The binder covers a surface of the target, a TfoX/Sxy family protein from Pseudomonadota, where loops and strands form a hydrophobic patch of phenylalanine, methionine and other nonpolar side chains. A glycine-rich loop runs along one side of the patch, and several arginines line its rim. The binder is a 94-residue minibinder that meets this surface mainly with its first two helices.

Target sequence: MPRDPDAFSPGLVAALRHALDSRSDVEERQMFGCLCFMVDAKICLGVKREELLVRLPPARHDEFAEQPGVRELSPQGGMQGYFFIEPDGYARREQWEFWLGEALAYNPQARASPKRKPRAVRIDSED

Starting binder sequence: GLLDDVEVSEEERDILKDMLEEVLEEVKGKPPSKVRAVAADFANGMRAFGASRPALVVARELYEEAKKRDPFTAFVLKNIMNNLEAVVLEERLQ

A model of the two together, with the target as the first chain:
Amino acid sequence: MPRDPDAFSPGLVAALRHALDSRSDVEERQMFGCLCFMVDAKICLGVKREELLVRLPPARHDEFAEQPGVRELSPQGGMQGYFFIEPDGYARREQWEFWLGEALAYNPQARASPKRKPRAVRIDSED
Amino acid sequence: GLLDDVEVSEEERDILKDMLEEVLEEVKGKPPSKVRAVAADFANGMRAFGASRPALVVARELYEEAKKRDPFTAFVLKNIMNNLEAVVLEERLQ
């Protein structure tokens, strides 16, 4: 059996958990081969191997694509607003704060699927 | 088939639908050459994300809905599907 090549960097996971631990609207989900940090039920940040996933304003795509360590996924615009940042792009404190700050600031405006009310959640045991 | 054993959660479907809607907005009013370029780009992005197979599932579902009512949307989704199928095939051969 091959080892899991998509293992999530423990250091990066720990840094994200620490940065978000004061929030009550964060859930972790493994989706699309990433460990996603959902904020207000929307993808905000994530981890894939050593890369930081960020969801950012599509209108500023070109600005973000110019930053160090950014792996541009969609130069033709097919997947605007999603970036993977290599360690060289987030290793410095000011880089880290920039990416997290931009992702968290965008999150309230980020597109969400129509809200639905899962019936299983409503039937959960009483508190 | 290419999508045997692919399960896509409702949350994943919702996220992928949002991403596909953003692509549809990006190419609205654009010529077919731009549609093809963006569709290929989306498929390559899904490969990098690790979402090529669930994205193909969702794109097919949206295509079936669109082909009855919206020829432009159907055309875009067909291009996306074709590119995702190619990506999924390449992934299987590796």

Every structure and binding outcome described here is a computational prediction, and none comes from an experiment. Each step mutates the running best, which at first is the starting binder.

## Step 1: Ile15 to Gly

The binder's Ile15, on helix 1, rests against the target's Met31, Phe32 and Ile43. Mutating it to Gly lowers predicted affinity sharply, so Ile stays. Gly15 keeps no stable contact with the target. Removing the side chain probably leaves a gap over the hydrophobic patch, and glycine's flexibility may also weaken the helix.

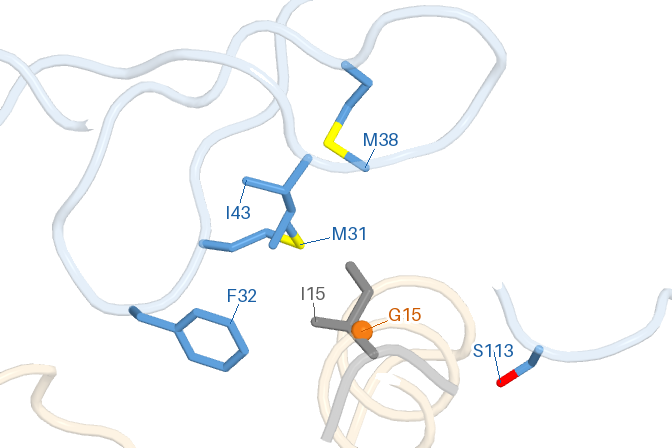
Ile15 to Gly, with the old side chain in gray, the new residue in orange, and target residues including Met31, Phe32 and Ile43 in blue. The close-ups each come from a single predicted structure, whose polar contacts are dashed; some don't hold up in repeat predictions, and the text doesn't count them.

## Step 2: Glu26 to His

Further along helix 1, Glu26 only grazes the target's Gln76, Gly77 and Gln80. With His here the design ranks better and becomes the running best. His26 lies against the target's Gly77 and Gln80 and hydrogen-bonds to the latter, while the binder's Lys34 and Val38 now reach the target's Gln76. A closer fit to this loop is the likely benefit.

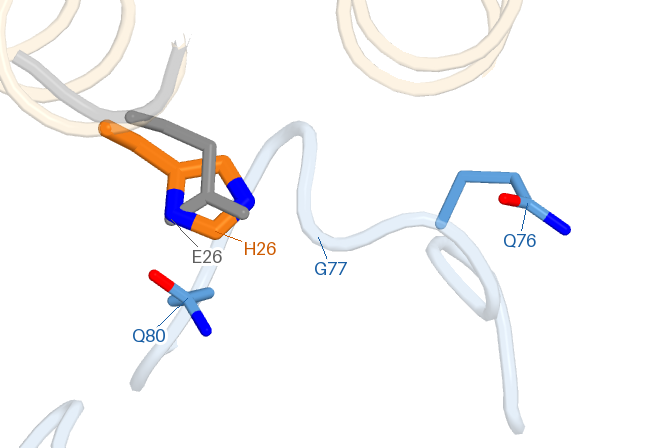
Glu26 to His, beside the target's Gln76, Gly77 and Gln80.

## Step 3: Glu11 to Val

Glu11, on helix 1, touches the target's Met31 and forms a salt bridge with its Arg29. Val is predicted to be tolerated, with no gain, and is not carried forward. Val11 still leans on the arginine but cannot pair with its charge, which suggests that this salt bridge adds little.

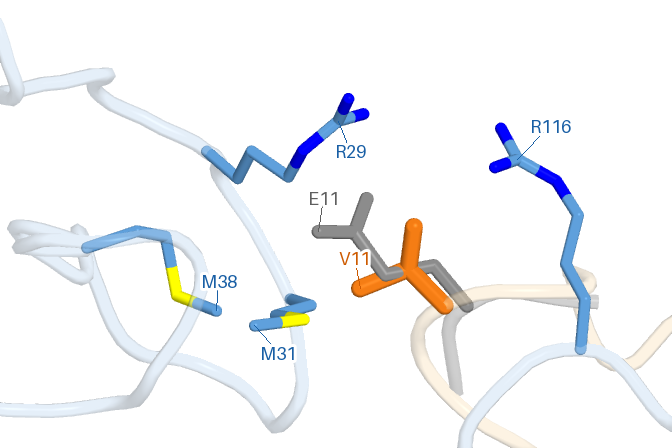
Glu11 to Val, with the target's Arg29, Met31, Met38 and Arg116.

## Step 4: Asp18 to Trp

Asp18, in the middle of helix 1, sits against the target's Arg111 in a salt bridge. The Trp variant underperforms badly in silico and is dropped. Trp18 does find contacts, touching the target's Arg55, Arg111 and Pro114 and hydrogen-bonding to the backbone of its Ala112. These apparently cannot make up for replacing a small acid with a bulky ring among positive charges.

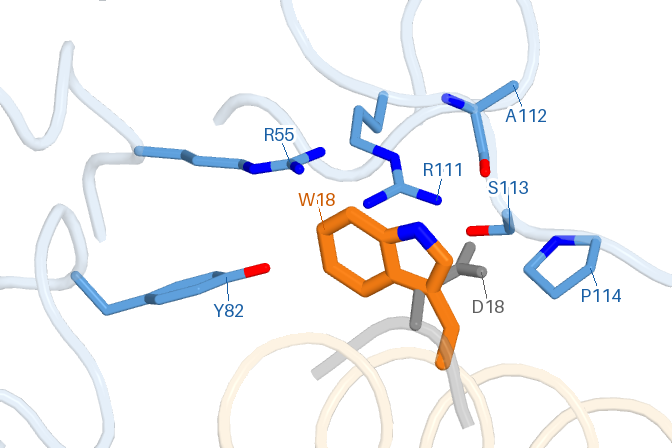
Asp18 to Trp, among the target's Arg55, Arg111, Ala112 and Pro114.

## Step 5: Phe42 to Leu

On helix 2, Phe42 covers the target's Gly78 and Met79. Leu leaves the ranking about where it was, and the running best keeps Phe. Leu42 touches only the glycine, and the binder's Lys34 and Val38 let go of the target's Gln76. The aromatic ring seems dispensable here.

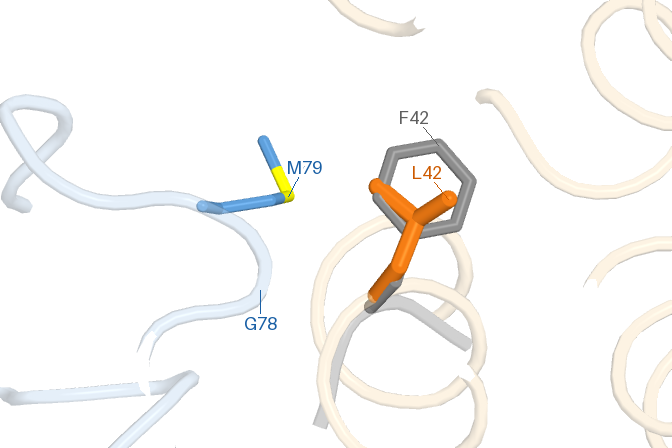
Phe42 to Leu, next to the target's Gly78 and Met79.

## Step 6: Asp41 to Met and Ala51 to Ile

Asp41, on helix 2, lies along the target's Ser74 to Gln76 and hydrogen-bonds to the backbone of its Gln76 and Gly77. Ala51, on helix 3, touches the target's Phe32. Together the mutations are predicted to be severely damaging, and neither is kept.

Met41 still touches the loop but makes no hydrogen bonds to it, and Ile51 remains on the target's Phe32. The lost bonds are a plausible cause, although crowding by the larger Ile could also contribute.

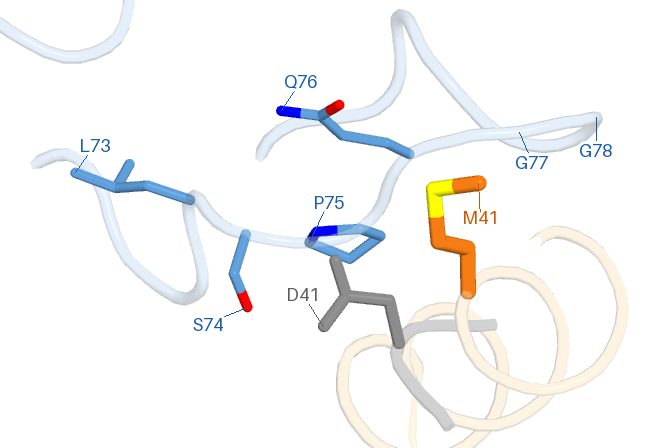
Asp41 to Met, along the target's loop from Leu73 to Gly78.

## Step 7: Leu16 to Glu

Leu16, on helix 1, presses on the ring of the target's Phe32. With Glu the design ranks far worse and is discarded. The variant cannot be placed reliably on the target, so there are no new contacts to read. Presumably it is costly to take a charged group out of water and set it against a nonpolar ring.

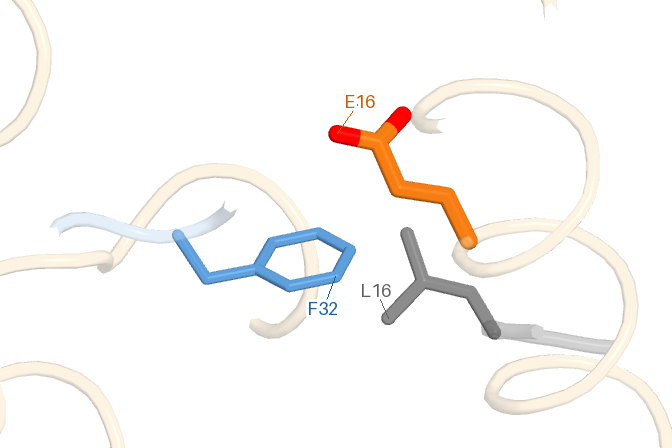
Leu16 to Glu, with the target's Phe32.

## Step 8: Leu16 to Met

The same Leu16, against the target's Phe32, now becomes Met. Predicted affinity is essentially unchanged, and Leu stays. Met16 preserves the contact with the ring. Read alongside step 7, this suggests that the position needs a hydrophobic side chain but allows some freedom in its shape.

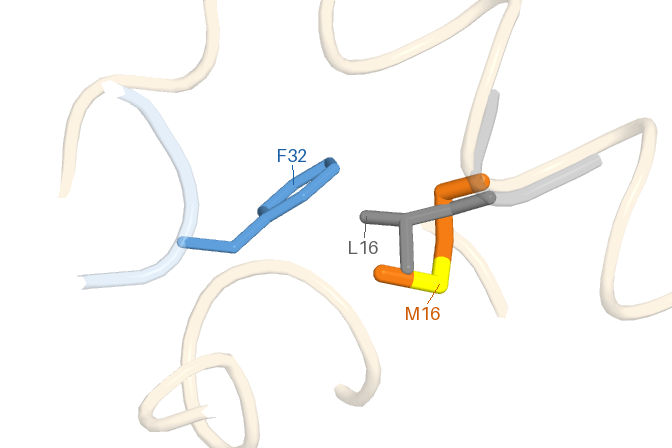
Leu16 to Met, with the target's Phe32.

## Step 9: Lys34 to Phe

Lys34, on helix 2, hydrogen-bonds to the side chain and backbone of the target's Gln76. The Phe variant ranks level with the running best and is not adopted. Phe34 merely brushes the glutamine. The lysine's bonds seem to be worth little, perhaps because water serves as an equally good partner.

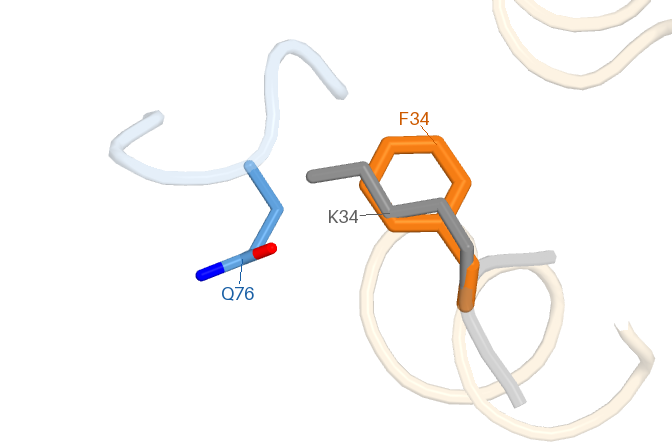
Lys34 to Phe, near the target's Gln76.

## Step 10: Glu21 to Leu and His26 to Phe

Both mutations fall on helix 1, where Glu21 forms a salt bridge with the target's Arg111 and His26 meets the target's Gly77 and Gln80. The pair is predicted to be tolerated but brings no advantage, so the running best stands.

Leu21 has no lasting contact, and the binder's Asp18 also loses its salt bridge to that arginine. Phe26 keeps the histidine's packing without its hydrogen bond. A ring against the loop may matter more than the bond, though the two mutations could be offsetting each other.

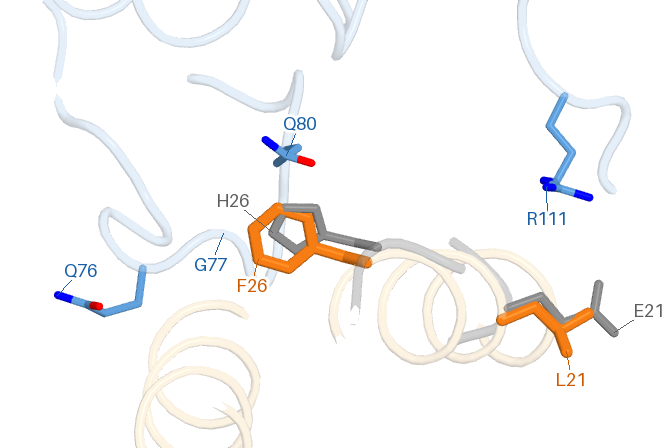
Glu21 to Leu and His26 to Phe, with the target's Gln76, Gly77, Gln80 and Arg111.

## Step 11: Lys34 to His

Lys34, still hydrogen-bonded to the target's Gln76, is this time mutated to His. The ranking hardly moves, and Lys is retained. His34 makes no consistent contact with the target, which supports the inference that this position contributes little to the interface.

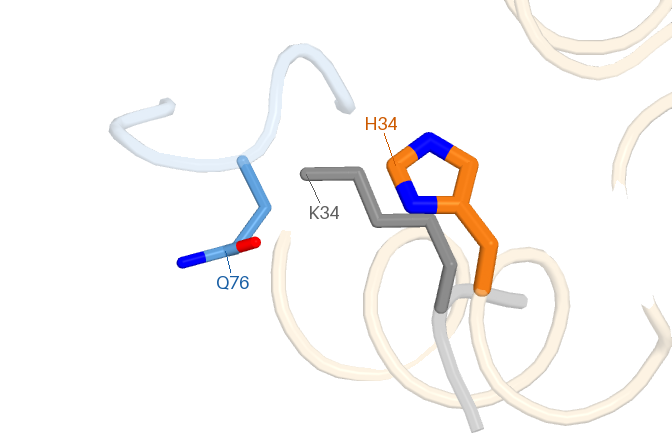
Lys34 to His, near the target's Gln76.

## Step 12: Ile15 to Val and Phe49 to Leu

Ile15 sits on the target's Met31, Phe32 and Ile43. Phe49, on helix 2, reaches the target's Phe32, Cys34, Leu53, Met79, Tyr82 and Phe84, and its backbone hydrogen-bonds to the target's Lys48. The double mutant outperforms the running best in silico, and both mutations are carried forward.

Val15 holds on to the target's Met31 and Phe32. Leu49 touches the target's Phe32 and Leu73 and keeps the backbone bond. This reduced packing does not explain the gain. Smaller hydrophobic side chains may let the helices settle more comfortably, but neither mutation can be credited alone.

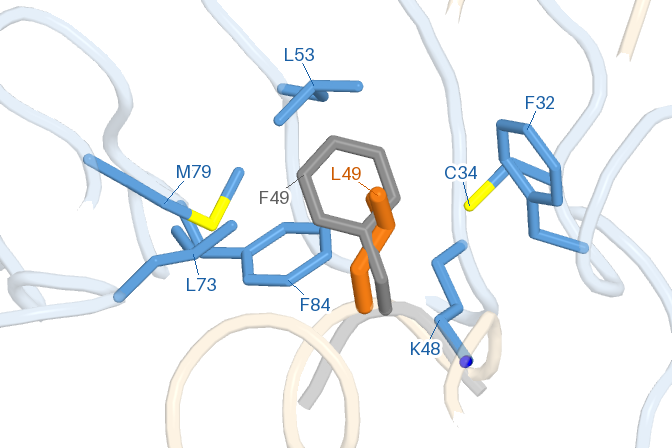
Phe49 to Leu, among target residues including Phe32, Lys48, Leu73 and Phe84.

## Step 13: Asp41 to Ala

The side chain of Asp41 now hydrogen-bonds to the backbone of the target's Gln76, Gly77 and Gly78. Predicted affinity decreases steeply with Ala, so Asp remains. Ala41 still touches the target's Gln76 and keeps a bond from its own backbone to the target's Ser74, but the side-chain bonds are gone. As a single mutation, this strengthens the reading of step 6: the carboxylate probably anchors the loop by accepting hydrogen bonds from its backbone amides.

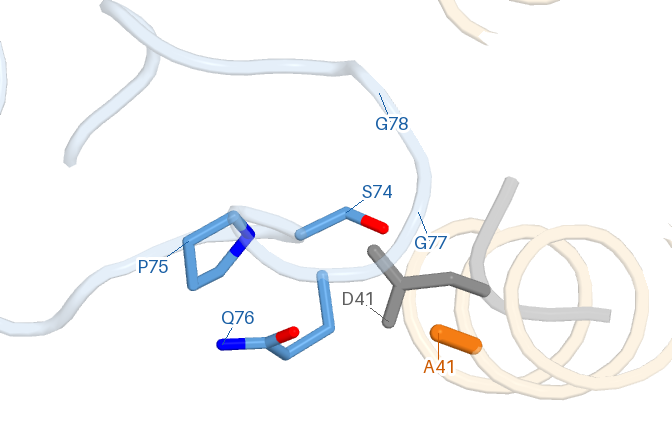
Asp41 to Ala, along the target's loop from Ser74 to Gly78.

## Step 14: Glu11 to Val

In the present running best, Glu11 pairs with the target's Arg29 but also lies near the like charge of its Glu27. Val once more ranks about the same and is not kept. Val11 rests on the target's Arg29 and Met31. Nonpolar contact and relief from repulsion may balance whatever the salt bridge provides.

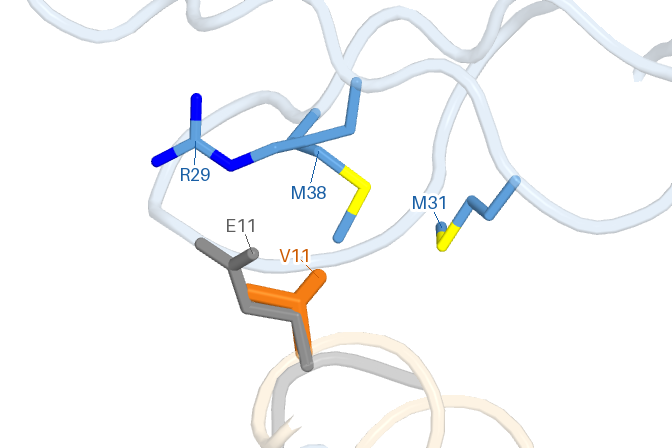
Glu11 to Val, with the target's Arg29, Met31 and Met38.

## Step 15: Glu22 to Lys

Glu22, on helix 1, forms a salt bridge with the target's Arg55, hydrogen-bonds to its Tyr82 and touches its Arg111. Reversing the charge is predicted to be highly damaging, and Glu stays. Lys22 loses these interactions and brings a positive charge close to both arginines. Trading attraction for repulsion is the likely cause, and new polar contacts elsewhere do not rescue the design.

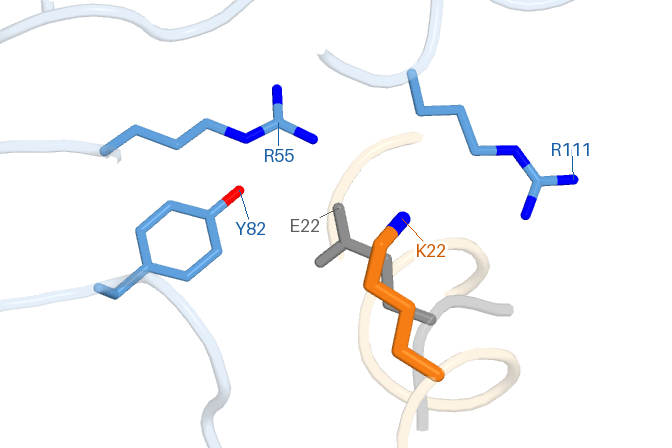
Glu22 to Lys, with the target's Arg55, Tyr82 and Arg111.

## Step 16: Lys17 to Arg

Lys17, on helix 1, has no regular partner on the target. Arg makes no appreciable difference to predicted affinity and is left behind. Arg17 only skims the target's Ser113, so the mutation probably changes little because it preserves the charge at a peripheral position.

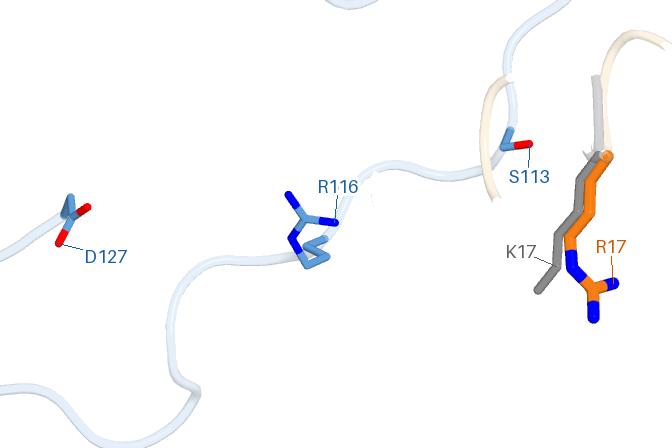
Lys17 to Arg, with the target's Ser113, Arg116 and Asp127.

## Step 17: Lys17 to Phe and Met46 to Phe

Lys17 lacks a stable target contact, whereas Met46, on helix 2, lies against the target's Met79. With Phe at both positions, predicted affinity is much lower and the pair is rejected.

Phe17 scarcely reaches the target's Arg116, while Phe46 touches its Phe32 and Met79. The binder's Glu22 and Asp41 lose their hydrogen bonds to the target's Tyr82 and Ser74, respectively. A rigid ring at position 46 may shift the helices, but its effect cannot be separated from that of Phe17.

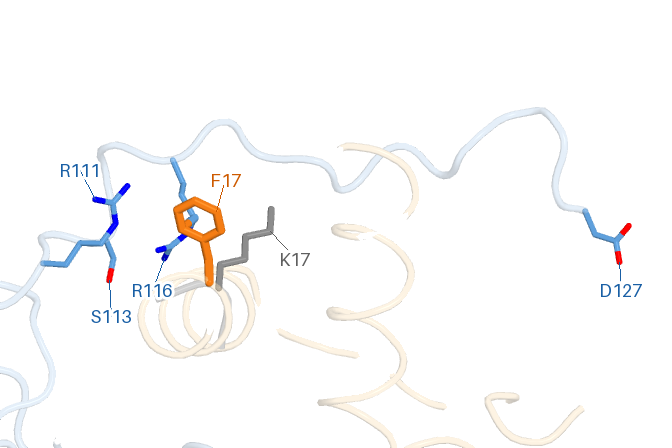
Lys17 to Phe, with the target's Arg111, Ser113, Arg116 and Asp127.

## Step 18: Phe42 to Ile

Phe42, over the target's Gly78 and Met79, is now mutated to Ile. The change is predicted to be advantageous and enters the running best. Ile42 keeps both neighbours. The binder's Glu12 gains a hydrogen bond to the backbone of the target's Phe32, and its Asp41 gains one to the target's Ser74, although its Leu49 gives up some contacts.

Ile, which branches close to the backbone, may fit the loop more snugly than Phe or Leu. Leu was tried in an earlier running best, however, so that comparison is indirect.

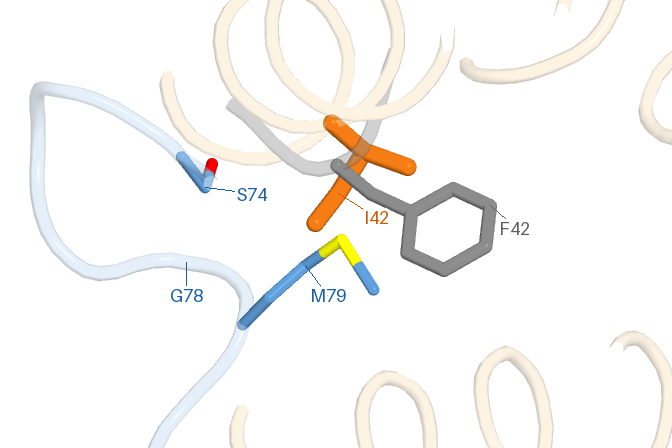
Phe42 to Ile, next to the target's Ser74, Gly78 and Met79.

## What the predictions favor

The best design overall comes from step 18 and carries Ile15 to Val, Glu26 to His, Phe42 to Ile and Phe49 to Leu. It ranks far better than the starting binder, and its interface is modelled with confidence.

Final binder sequence: GLLDDVEVSEEERDVLKDMLEEVLEHVKGKPPSKVRAVAADIANGMRALGASRPALVVARELYEEAKKRDPFTAFVLKNIMNNLEAVVLEERLQ

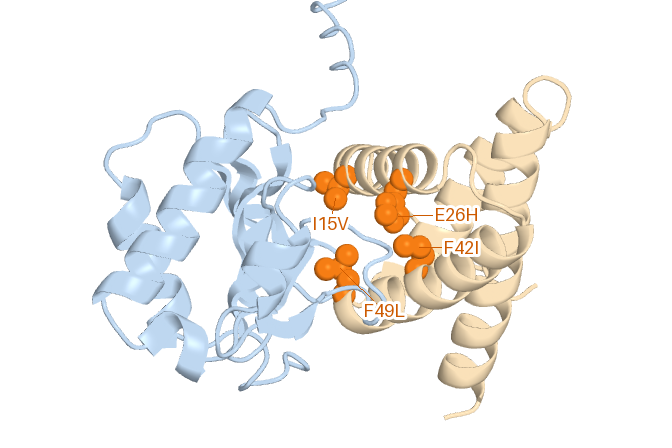
The whole final complex, with the target in pale blue, the binder in pale orange, and side chains that differ from the start as orange spheres.

Around the target's Phe32, the predictions favor medium-sized hydrophobic side chains: Val at binder position 15 together with Leu at 49, and Leu or Met at 16. They disfavor stripping position 15 to Gly or placing an acid at 16. Met is the safer choice at 46, though the evidence against Phe there comes only from a double mutation.

Along the target's glycine-rich loop, they favor Asp at binder position 41 to hydrogen-bond with the backbone, supported by Ile at 42 and a ring such as His at 26. Facing the target's Arg55 and Arg111, they favor the binder's acidic Asp18 and Glu22. The changes to avoid are a nonpolar residue at 41, a bulky aromatic at 18 and a positive charge at 22.

Binder positions 11 and 34 accept the substitutions tried, as does 21 within a pair, and 17 accepts Arg. Overall, the predictions favor a binder that fits the hydrophobic patch without excess bulk and keeps its key acidic side chains on the loop backbone and the arginine rim.